# Designing a minibinder for the terminase TerL endonuclease

A tryptophan on a loop is the most distinctive residue of this site on the target, the terminase TerL endonuclease subunit from Actinomycetes. Around its broad ring lie charged side chains and exposed backbone, which a helical minibinder of 68 residues faces. All structures and binding effects described here are predicted, and none has been measured.

Target sequence: MARGALRDETTFGVIWAADPKADPFAEETQRTANPGFGISPTRAFLRQAAVKAQQSPADLASYLRLHLGIRTKQQTKYLDLDAWDRNASIVDELRLRGRKCYGGLDLASTSDLCALCWVFPDEDRSGFDLLWRLWTPVDNVAALDKRTAGAASAWVKAGILTATPGNVADYDYIHATVMQDAEIFDVAEIAYDRWNSTQLVNDLTADGAPMVTMGQGYASMSSPTKELQRLVLSGTEETPVMRHGGNPAVRWMVDNFAVAMDPAGNVKPDKANAADKIDAVAALIMALSRAIAAGAEQTSACEDDGLMVV

Starting binder sequence: SEREERRQRLKWDLKHAQQFLKREIFYYEEYASSPEGRGDPATLQGELRPIADLKEKVARLEAELAAV

This is the structural model for those sequences.
């Protein structure tokens, strides 16, 4: 732990615009941290954020970091795990056959864990079915067990996590799965990190997979990351929106997930400050980005067709 | 041995942190050189924080590895 505002025996933080010893809910503290105070953000906005921060430790940490610039130990989850769990309806792969989907392939984690996420929009785009494929080298499973209290071995036994031969990523297994899934689902696009122009991506492209690069900075990642949070929060047990089937390996990565935020309030996945692996969430964000883009384009086309200037 | 296992784990972690750092710098420079990025200093400054965090992580891992 290293934090400027808060220090315990294990943590400290970095000092910024507001004094960490000042009352975090005083208007003067808010003014110190926000050069545009009263306009952007407005007084009313910050008052509401401060009220929320007083109601829970999770909201307090977010408020201190986002609005006062106080670097704190991560105690707040960007994705609310209770909200995530309300979306845990069963996803039946047989009902997904032939449905249009958008993929996200996250290889940025190197040889520890690779993730593929398929996002299947509802026809009316009211929600999405989600499906993951997860891989790790078999030699890594014991290390994952230590970090997951023995759960990784159970995930392998259950088929949730595929343990591949060796001690490094086995791209042949990933390639085979992607091509098999593309024969089963109507795959429109598969987004991947442009930085990772790997032989795997080249081979998939040569075999006809619709690979699309995606940037990983705030400009590319903020909108789909915020939309993921909104969609997760909007779901209920009665009307789930981001239907993830309760996948326990994914749930572990959702629990690990953290974001970086810029001064304008844009967000992106923060691998430096995440608790552990977040690959399944990164893959979901990339897939969701493509699904949202396609939906916006489709909606505009329908409106243009139905619009009469008269 | 336990010491050698710790050394190999630290080497592996360091390699990955260095890879993530290079990737963050790549995306920062790409946006900074674009017309949109040149008009968006708040976002560019925000991209520096993940870079700084990864530099700190790399330095910590280097120090831990040297102490093994």
């Amino acid at each position: 732990m290293a934090r400027g505002a808060l220090r315990d025996e294990t943590t400290f933080g970095v000092i910024w615009a507001a004094d960490p010893k000042a009352d975090p809910f005083a208007e003067e503290t808010q003014r110190t941290a926000n050069p545009g105070f009263g306009i952007s953000p407005t007084r009313a906005f910050l008052r509401q954020a401060a009220v929320k921060a007083q109601q829970s430790p999770a909201d307090l940490a977010s408020y201190l970091r986002l609005h006062l610039g106080i670097r704190t130990k991560q105690q707040t989850k960007y994705l609310d795990l209770d909200a995530w769990d309300r979306n845990a309806s069963i996803v039946d792969e047989l009902r997904l056959r032939g449905r249009k989907c958008y993929g996200g392939l996250d290889l940025a984690s190197t040889s520890d864990l690779c993730a593929l996420c398929w996002v299947f929009p509802d026809e009316d785009r009211s929600g999405f079915d989600l499906l993951w494929r997860l891989w790790t080298p078999v030699d890594n499973v014991a290390a994952l067990d230590k970090r997951t209290a023995g759960a990784a071995s159970a995930w392998v036994k259950a088929g949730i996590l595929t343990a591949t031969p060796g001690n490094v990523a086995d791209y042949d297994y990933i390639h085979a799965t992607v091509m098999q899934d593309a024969e089963i689902f109507d795959v429109a696009e598969i987004a991947y990190d442009r930085w990772n122009s790997t032989q795997l991506v080249n081979d998939l492209t040569a075999d006809g997979a619709p690979m699309v690069t995606m940037g990983q900075g705030y400009a590319s990642m903020s909108s789909p990351t915020k939309e993921l949070q909104r969609l997760v929060l909007s779901g209920t047990e009665e009307t789930p929106v981001m239907r993830h089937g309760g996948n326990p390996a994914v749930r572990w990565m959702v629990d690990n997930f953290a974001v970086a935020m810029d001064p304008a309030g844009n967000v992106k996945p923060d691998k430096a400050n995440a608790a552990d692996k977040i690959d399944a969430v990164a893959a979901l964000i990339m897939a969701l980005s493509r699904a949202i883009a396609a939906g916006a384009e489709q909606t505009s086309a329908c409106e243009d067709d139905g619009l009469m200037v008269v | 041995s336990e010491r050698e296992e710790r050394r190999q784990r630290l080497k592996w972690d360091l390699k990955h942190a260095q890879q993530f750092l290079k990737r963050e710098i790549f995306y920062y420079e790409e946006y900074a050189s674009s017309p949109e990025g040149r008009g968006d200093p708040a976002t560019l400054q925000g991209e520096l924080r993940p870079i700084a965090d990864l530099k700190e992580k790399v330095a910590r891992l280097e120090a831990e590895l040297a102490a093994v």

The binder's first helix lies against target Trp195, while its third runs past target Tyr218. Each trial mutates the running best, initially the starting binder, and is compared with it.

## Trial 1: Phenylalanine in place of Glu47

Binder Glu47, on the third helix, rests against target Tyr218, hydrogen-bonds to its backbone and forms a salt bridge with target Lys268. What happens with phenylalanine here?

Prediction: The mutation is expected to hurt greatly, and no reliable binding arrangement emerges. A phenyl ring can make neither polar contact, and this design apparently cannot absorb the loss.

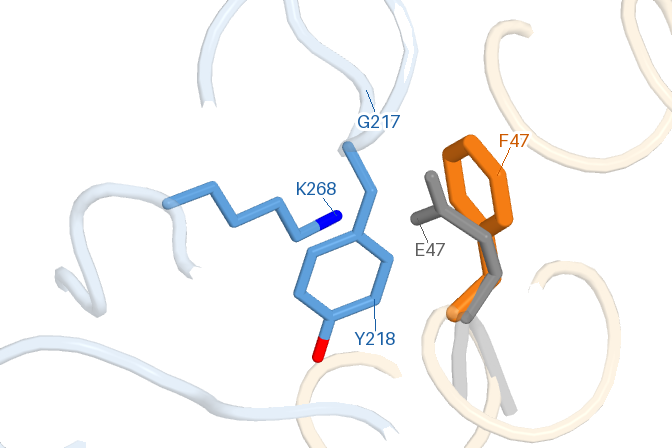
Phenylalanine (orange) in place of Glu47 (gray), overlaid on the earlier pose, with target Gly217, Tyr218 and Lys268 (blue). Only one of the repeated predictions is pictured each time, with dashes for its possible hydrogen bonds; the discussion ignores those that don't recur across predictions.

## Trial 2: Leucine in place of Ala42

Binder Ala42, also on the third helix, only grazes target Asp262, Pro263 and Ala264. How does leucine fare?

Prediction: This variant is expected to be a stronger binder and becomes the running best. Leu42 settles against target Pro263 and Ala264, and binder Gln45 now meets that proline too. The longer nonpolar side chain probably covers surface that alanine can hardly reach.

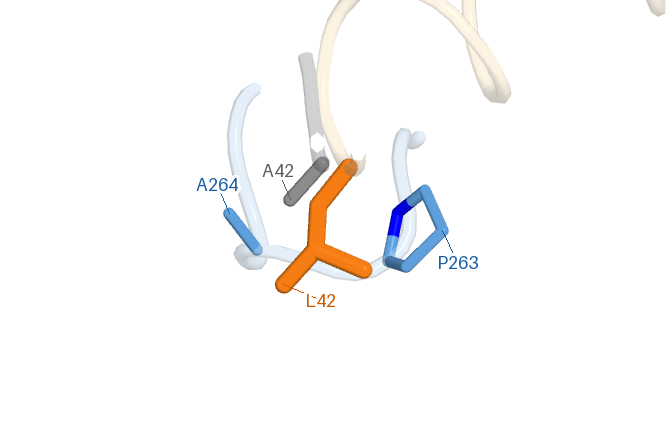
Leucine in place of Ala42, with target Pro263 and Ala264.

## Trial 3: Phenylalanine in place of Glu47, with Leu42 present

Binder Glu47 still holds target Tyr218 and Lys268. What does phenylalanine do now that the binder carries Leu42?

Prediction: A much weaker binder is expected, with no dependable placement on the target. Leucine's added packing seems insufficient to offset losing the glutamate's polar contacts.

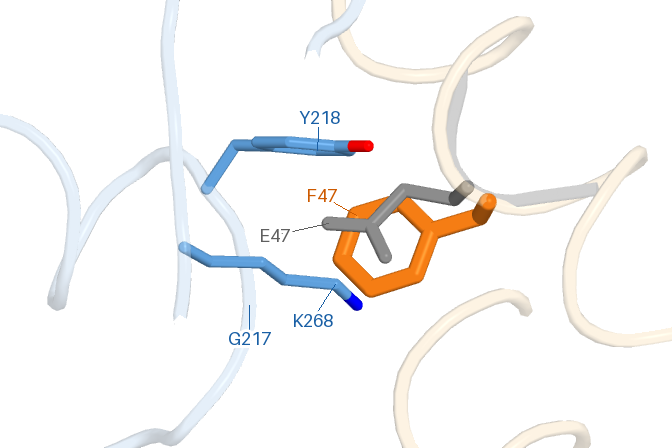
Phenylalanine in place of Glu47, overlaid on the earlier pose, with target Gly217, Tyr218 and Lys268.

## Trial 4: Phenylalanine in place of Glu24

From the first helix, binder Glu24 makes its own salt bridge to target Lys268. How does phenylalanine compare?

Prediction: It is expected to hurt badly, leaving the binder's position uncertain. The lysine's positive charge probably favors an acidic partner here, and the ring may also be too bulky.

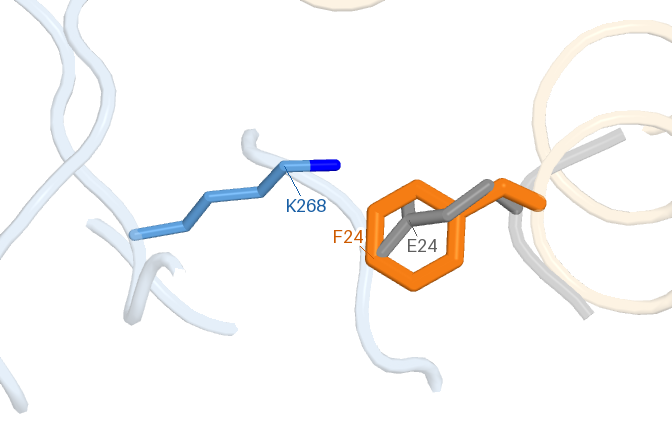
Phenylalanine in place of Glu24, overlaid on the earlier pose, with target Lys268.

## Trial 5: Histidine in place of Trp12, glycine in place of Arg23

On the first helix, binder Trp12 brushes target Thr110 and Ser111. Binder Arg23 forms a salt bridge with target Asp193, lies against Trp195 and Gln216, and hydrogen-bonds to the latter. What follows from histidine at 12 and glycine at 23?

Prediction: The pair is expected to hurt. The binder shifts, with His12 against target Asp112 and Gly23 scarcely reaching target Trp195. Losing arginine's contacts is a plausible cause, as is glycine's tendency to loosen helices, but neither mutation is tested alone.

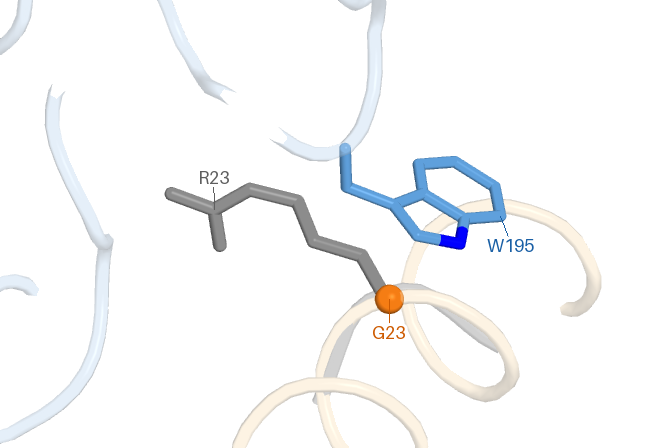
Glycine in place of Arg23, with the earlier binder overlaid and target Trp195 drawn.

## Trial 6: Serine in place of Phe26, aspartate in place of Glu56

Binder Phe26, on the first helix, leans on target Trp195, while binder Glu56, on the third, has no lasting target contact. What do serine and aspartate, respectively, do here?

Prediction: The variant is expected to be a far weaker binder, and it finds no convincing pose. Small, polar serine probably cannot replace ring-against-ring packing, though aspartate, a poorer helix former than glutamate, may contribute.

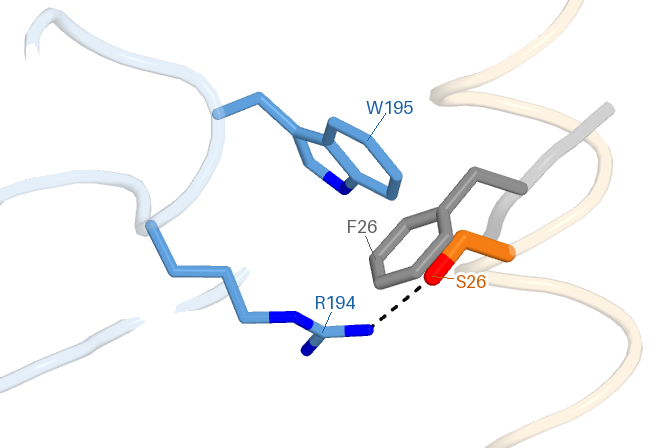
Serine in place of Phe26, with target Arg194 and Trp195.

## Trial 7: Histidine in place of Trp12, tyrosine in place of Gln19

Binder Trp12 lightly touches target Thr110 and Ser111, and binder Gln19, two turns along, makes no consistent contact. What comes of histidine at 12 and tyrosine at 19?

Prediction: Together they are expected to help, and both enter the running best. Tyr19 nestles against target Ala108 and Trp195 and hydrogen-bonds to Asn196, while His12 only skims target Ser111, Asp112 and Lys277. Tyrosine offers both a ring and a hydroxyl, which plausibly suits this mixed surface, although the gain belongs to the pair.

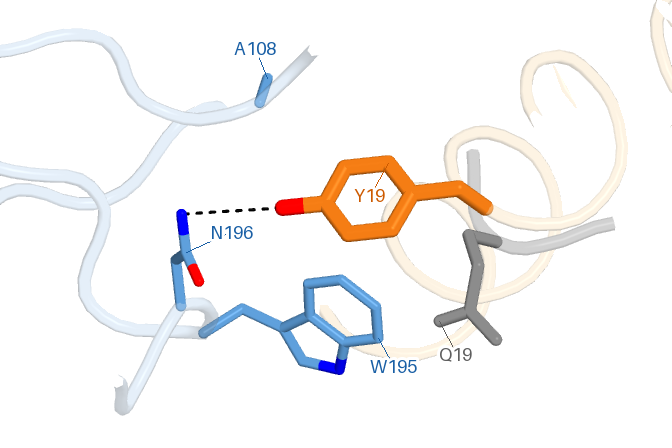
Tyrosine in place of Gln19, with target Ala108, Trp195 and Asn196.

## Trial 8: Tryptophan in place of Phe20

Binder Phe20, on the first helix, sits against target Lys271. What does tryptophan's larger ring do?

Prediction: The mutation is expected to hurt severely, and no trustworthy complex results. The space may fit a phenyl ring closely, leaving little room for a different shape.

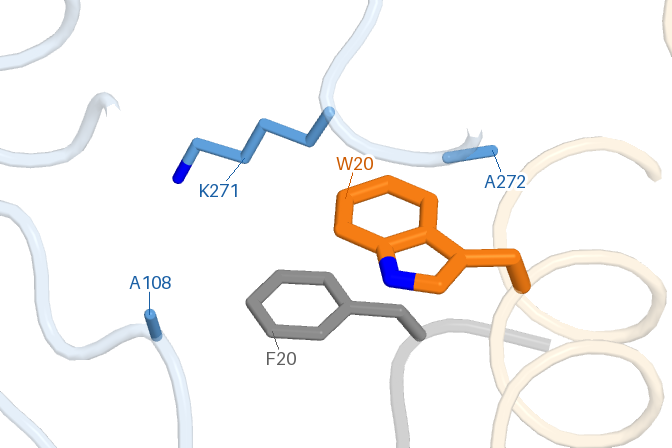
Tryptophan in place of Phe20, with target Ala108, Lys271 and Ala272.

## Trial 9: Glutamate in place of Arg9, phenylalanine in place of Glu47

Binder Arg9, early in the first helix, has no stable target partner, while binder Glu47 engages target Tyr218 and Lys268. How does glutamate at 9 combine with phenylalanine at 47?

Prediction: A stronger binder is expected, and both mutations are carried forward. Glu9 forms a salt bridge with target Lys146, and Phe47 lies against target Gly217, Tyr218 and Lys268. Binder Tyr31 loses contact with target Ala219.

Phenylalanine at 47 is expected to hurt in the earlier backgrounds, so context matters. The new salt bridge, the inherited His12 and Tyr19, or all of them may steady the binder enough for the ring to settle.

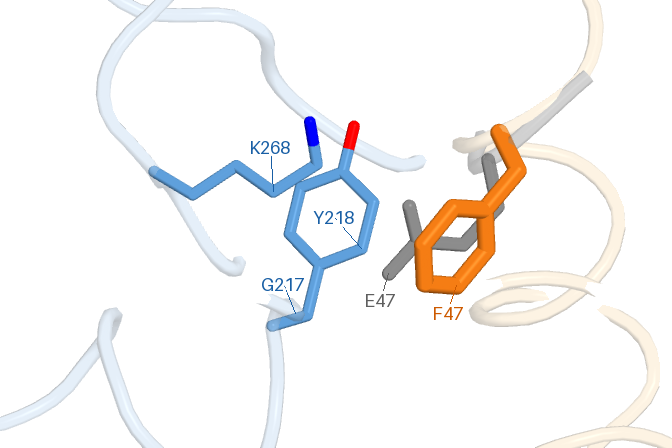
Phenylalanine in place of Glu47, with the earlier binder overlaid and target Gly217, Tyr218 and Lys268 drawn.

## Trial 10: Valine in place of Phe26, isoleucine in place of Phe47

Binder Phe26 meets target Trp195, and binder Phe47 covers target Gly217, Tyr218 and Lys268. How do valine and isoleucine, respectively, compare?

Prediction: They are expected to hurt greatly, with no well-defined pose remaining. Both are nonpolar, but their short, branched shapes probably lack a ring's reach and flat face. Either mutation could be responsible.

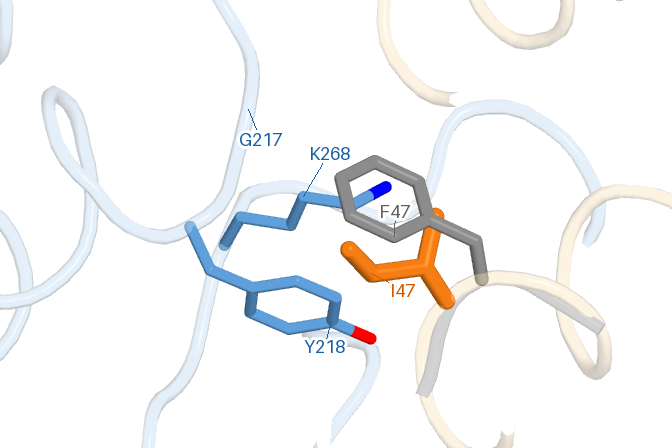
Isoleucine in place of Phe47, overlaid on the earlier pose, with target Gly217, Tyr218 and Lys268.

## Trial 11: Arginine in place of Thr43, glutamate in place of Arg49

On the third helix, binder Thr43 touches target Tyr218 and hydrogen-bonds to Asp262, whereas binder Arg49 has no persistent contact. What happens with arginine at 43 and glutamate at 49?

Prediction: This is expected to be a much weaker binder. It adopts a different pose, in which Arg43 forms a salt bridge with target Asp92 and Glu49 remains unengaged. Arginine may be too long for threonine's niche, though the charge reversal at 49 could also matter.

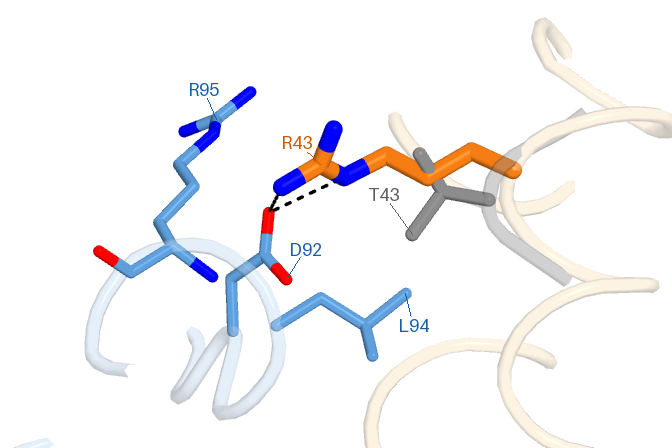
Arginine in place of Thr43, with the earlier binder overlaid and target Asp92, Leu94 and Arg95 drawn.

## Trial 12: Histidine in place of Tyr27

Binder Tyr27, on the first helix, hydrogen-bonds to target Asp193 and the backbone of Arg194 and Trp195. It also presses against target Trp195, Gly215 and Gln216. How does histidine, another polar ring, fare?

Prediction: It is expected to hurt substantially. His27 keeps the Asp193 bond and Gln216 contact but loses the rest. Binder Tyr19 gains a hydrogen bond to target Trp195, while binder Arg23 parts from target Gln216. Histidine is probably too short to reach the loop's backbone.

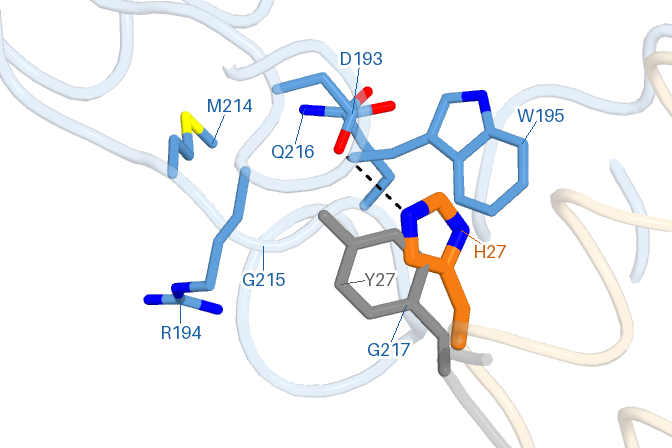
Histidine in place of Tyr27, with target residues including Asp193, Arg194, Trp195 and Gln216.

## Trial 13: Isoleucine in place of Tyr27

Binder Tyr27 spans the target segments around Trp195 and Gln216. What does nonpolar isoleucine do there?

Prediction: A far weaker binder is expected, and its placement is unresolved. Like histidine, isoleucine lacks tyrosine's reach, and its side chain cannot hydrogen-bond. The site likely needs both length and a polar tip.

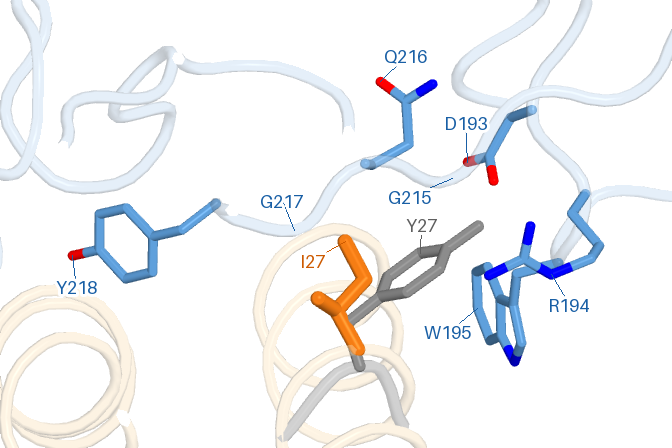
Isoleucine in place of Tyr27, overlaid on the earlier pose, with target residues including Asp193, Trp195 and Gln216.

## Trial 14: Isoleucine in place of Phe20, tyrosine in place of Leu42

Binder Phe20 now contacts target Ala108 and Lys271, and binder Leu42 contacts target Phe45, Pro263 and Ala264. What results from isoleucine at 20 and tyrosine at 42?

Prediction: The pair is expected to hurt heavily. The binder shifts, Ile20 holds no steady contact, and Tyr42 merely brushes target Tyr218. Binder Glu9 loses its salt bridge to target Lys146, and binder Tyr27 its bond to the target Arg194 backbone. A poor fit at either position may displace the whole binder.

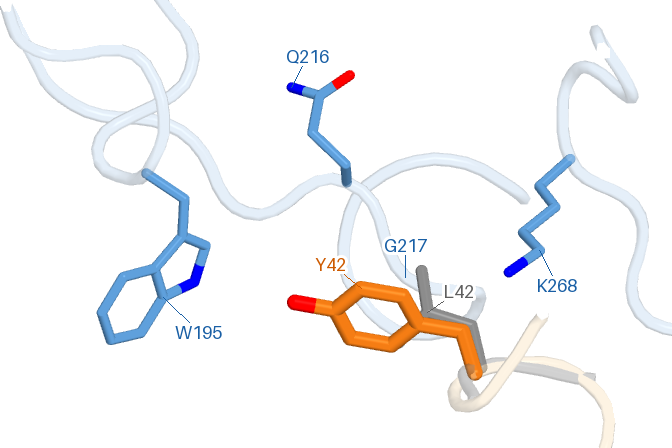
Tyrosine in place of Leu42, with the earlier binder overlaid and target Trp195, Gln216, Gly217 and Lys268 drawn.

## Trial 15: Histidine in place of Tyr19, alanine in place of Arg23

Binder Tyr19 lies against target Ala108 and Trp195, hydrogen-bonding to Asn196 and the Ala108 backbone. Binder Arg23 pairs with target Asp193 and touches Trp195 and Gln216. What do histidine at 19 and alanine at 23 bring?

Prediction: The variant is expected to be a much weaker binder, without a credible pose. Both side chains shrink, probably stripping contacts from around target Trp195, although their effects cannot be separated.

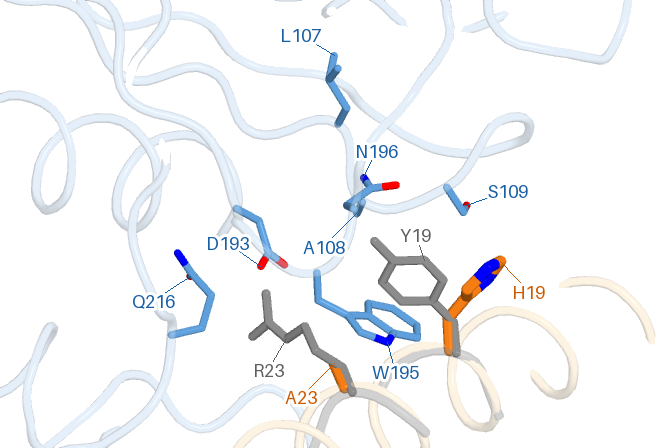
Histidine in place of Tyr19 and alanine in place of Arg23, overlaid on the earlier pose, with target residues including Ala108, Asp193, Trp195 and Asn196.

## The overall best design

The design from trial 9 carries Glu9, His12, Tyr19, Leu42 and Phe47, and is expected to be a far stronger binder than the start.

Final sequence: SEREERRQELKHDLKHAQYFLKREIFYYEEYASSPEGRGDPLTLQGFLRPIADLKEKVARLEAELAAV

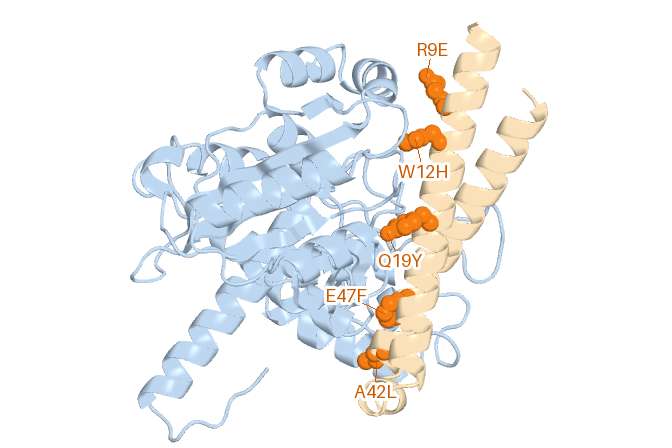
The final complex, with the target pale blue, the binder pale orange and side chains that differ from the start as orange spheres.

## What this target wants

The predictions favor a first helix that surrounds target Trp195 with Tyr19, Lys22, Arg23, Phe26 and Tyr27, combining broad packing with polar bonds to target Asp193, Asn196 and nearby backbone. Single mutations most clearly support keeping tyrosine at binder position 27, phenylalanine at 20 and glutamate at 24, opposite target Lys268. The best design also presents acidic side chains to target Lys146.

On the third helix, the predictions favor leucine at 42 against target Pro263 and, less certainly, a small polar residue at 43. Position 47 suits glutamate, with phenylalanine favored only alongside Glu9, His12 and Tyr19.

They disfavor shrinking the side chains around target Trp195, enlarging binder Phe20, and trading interface rings for branched side chains.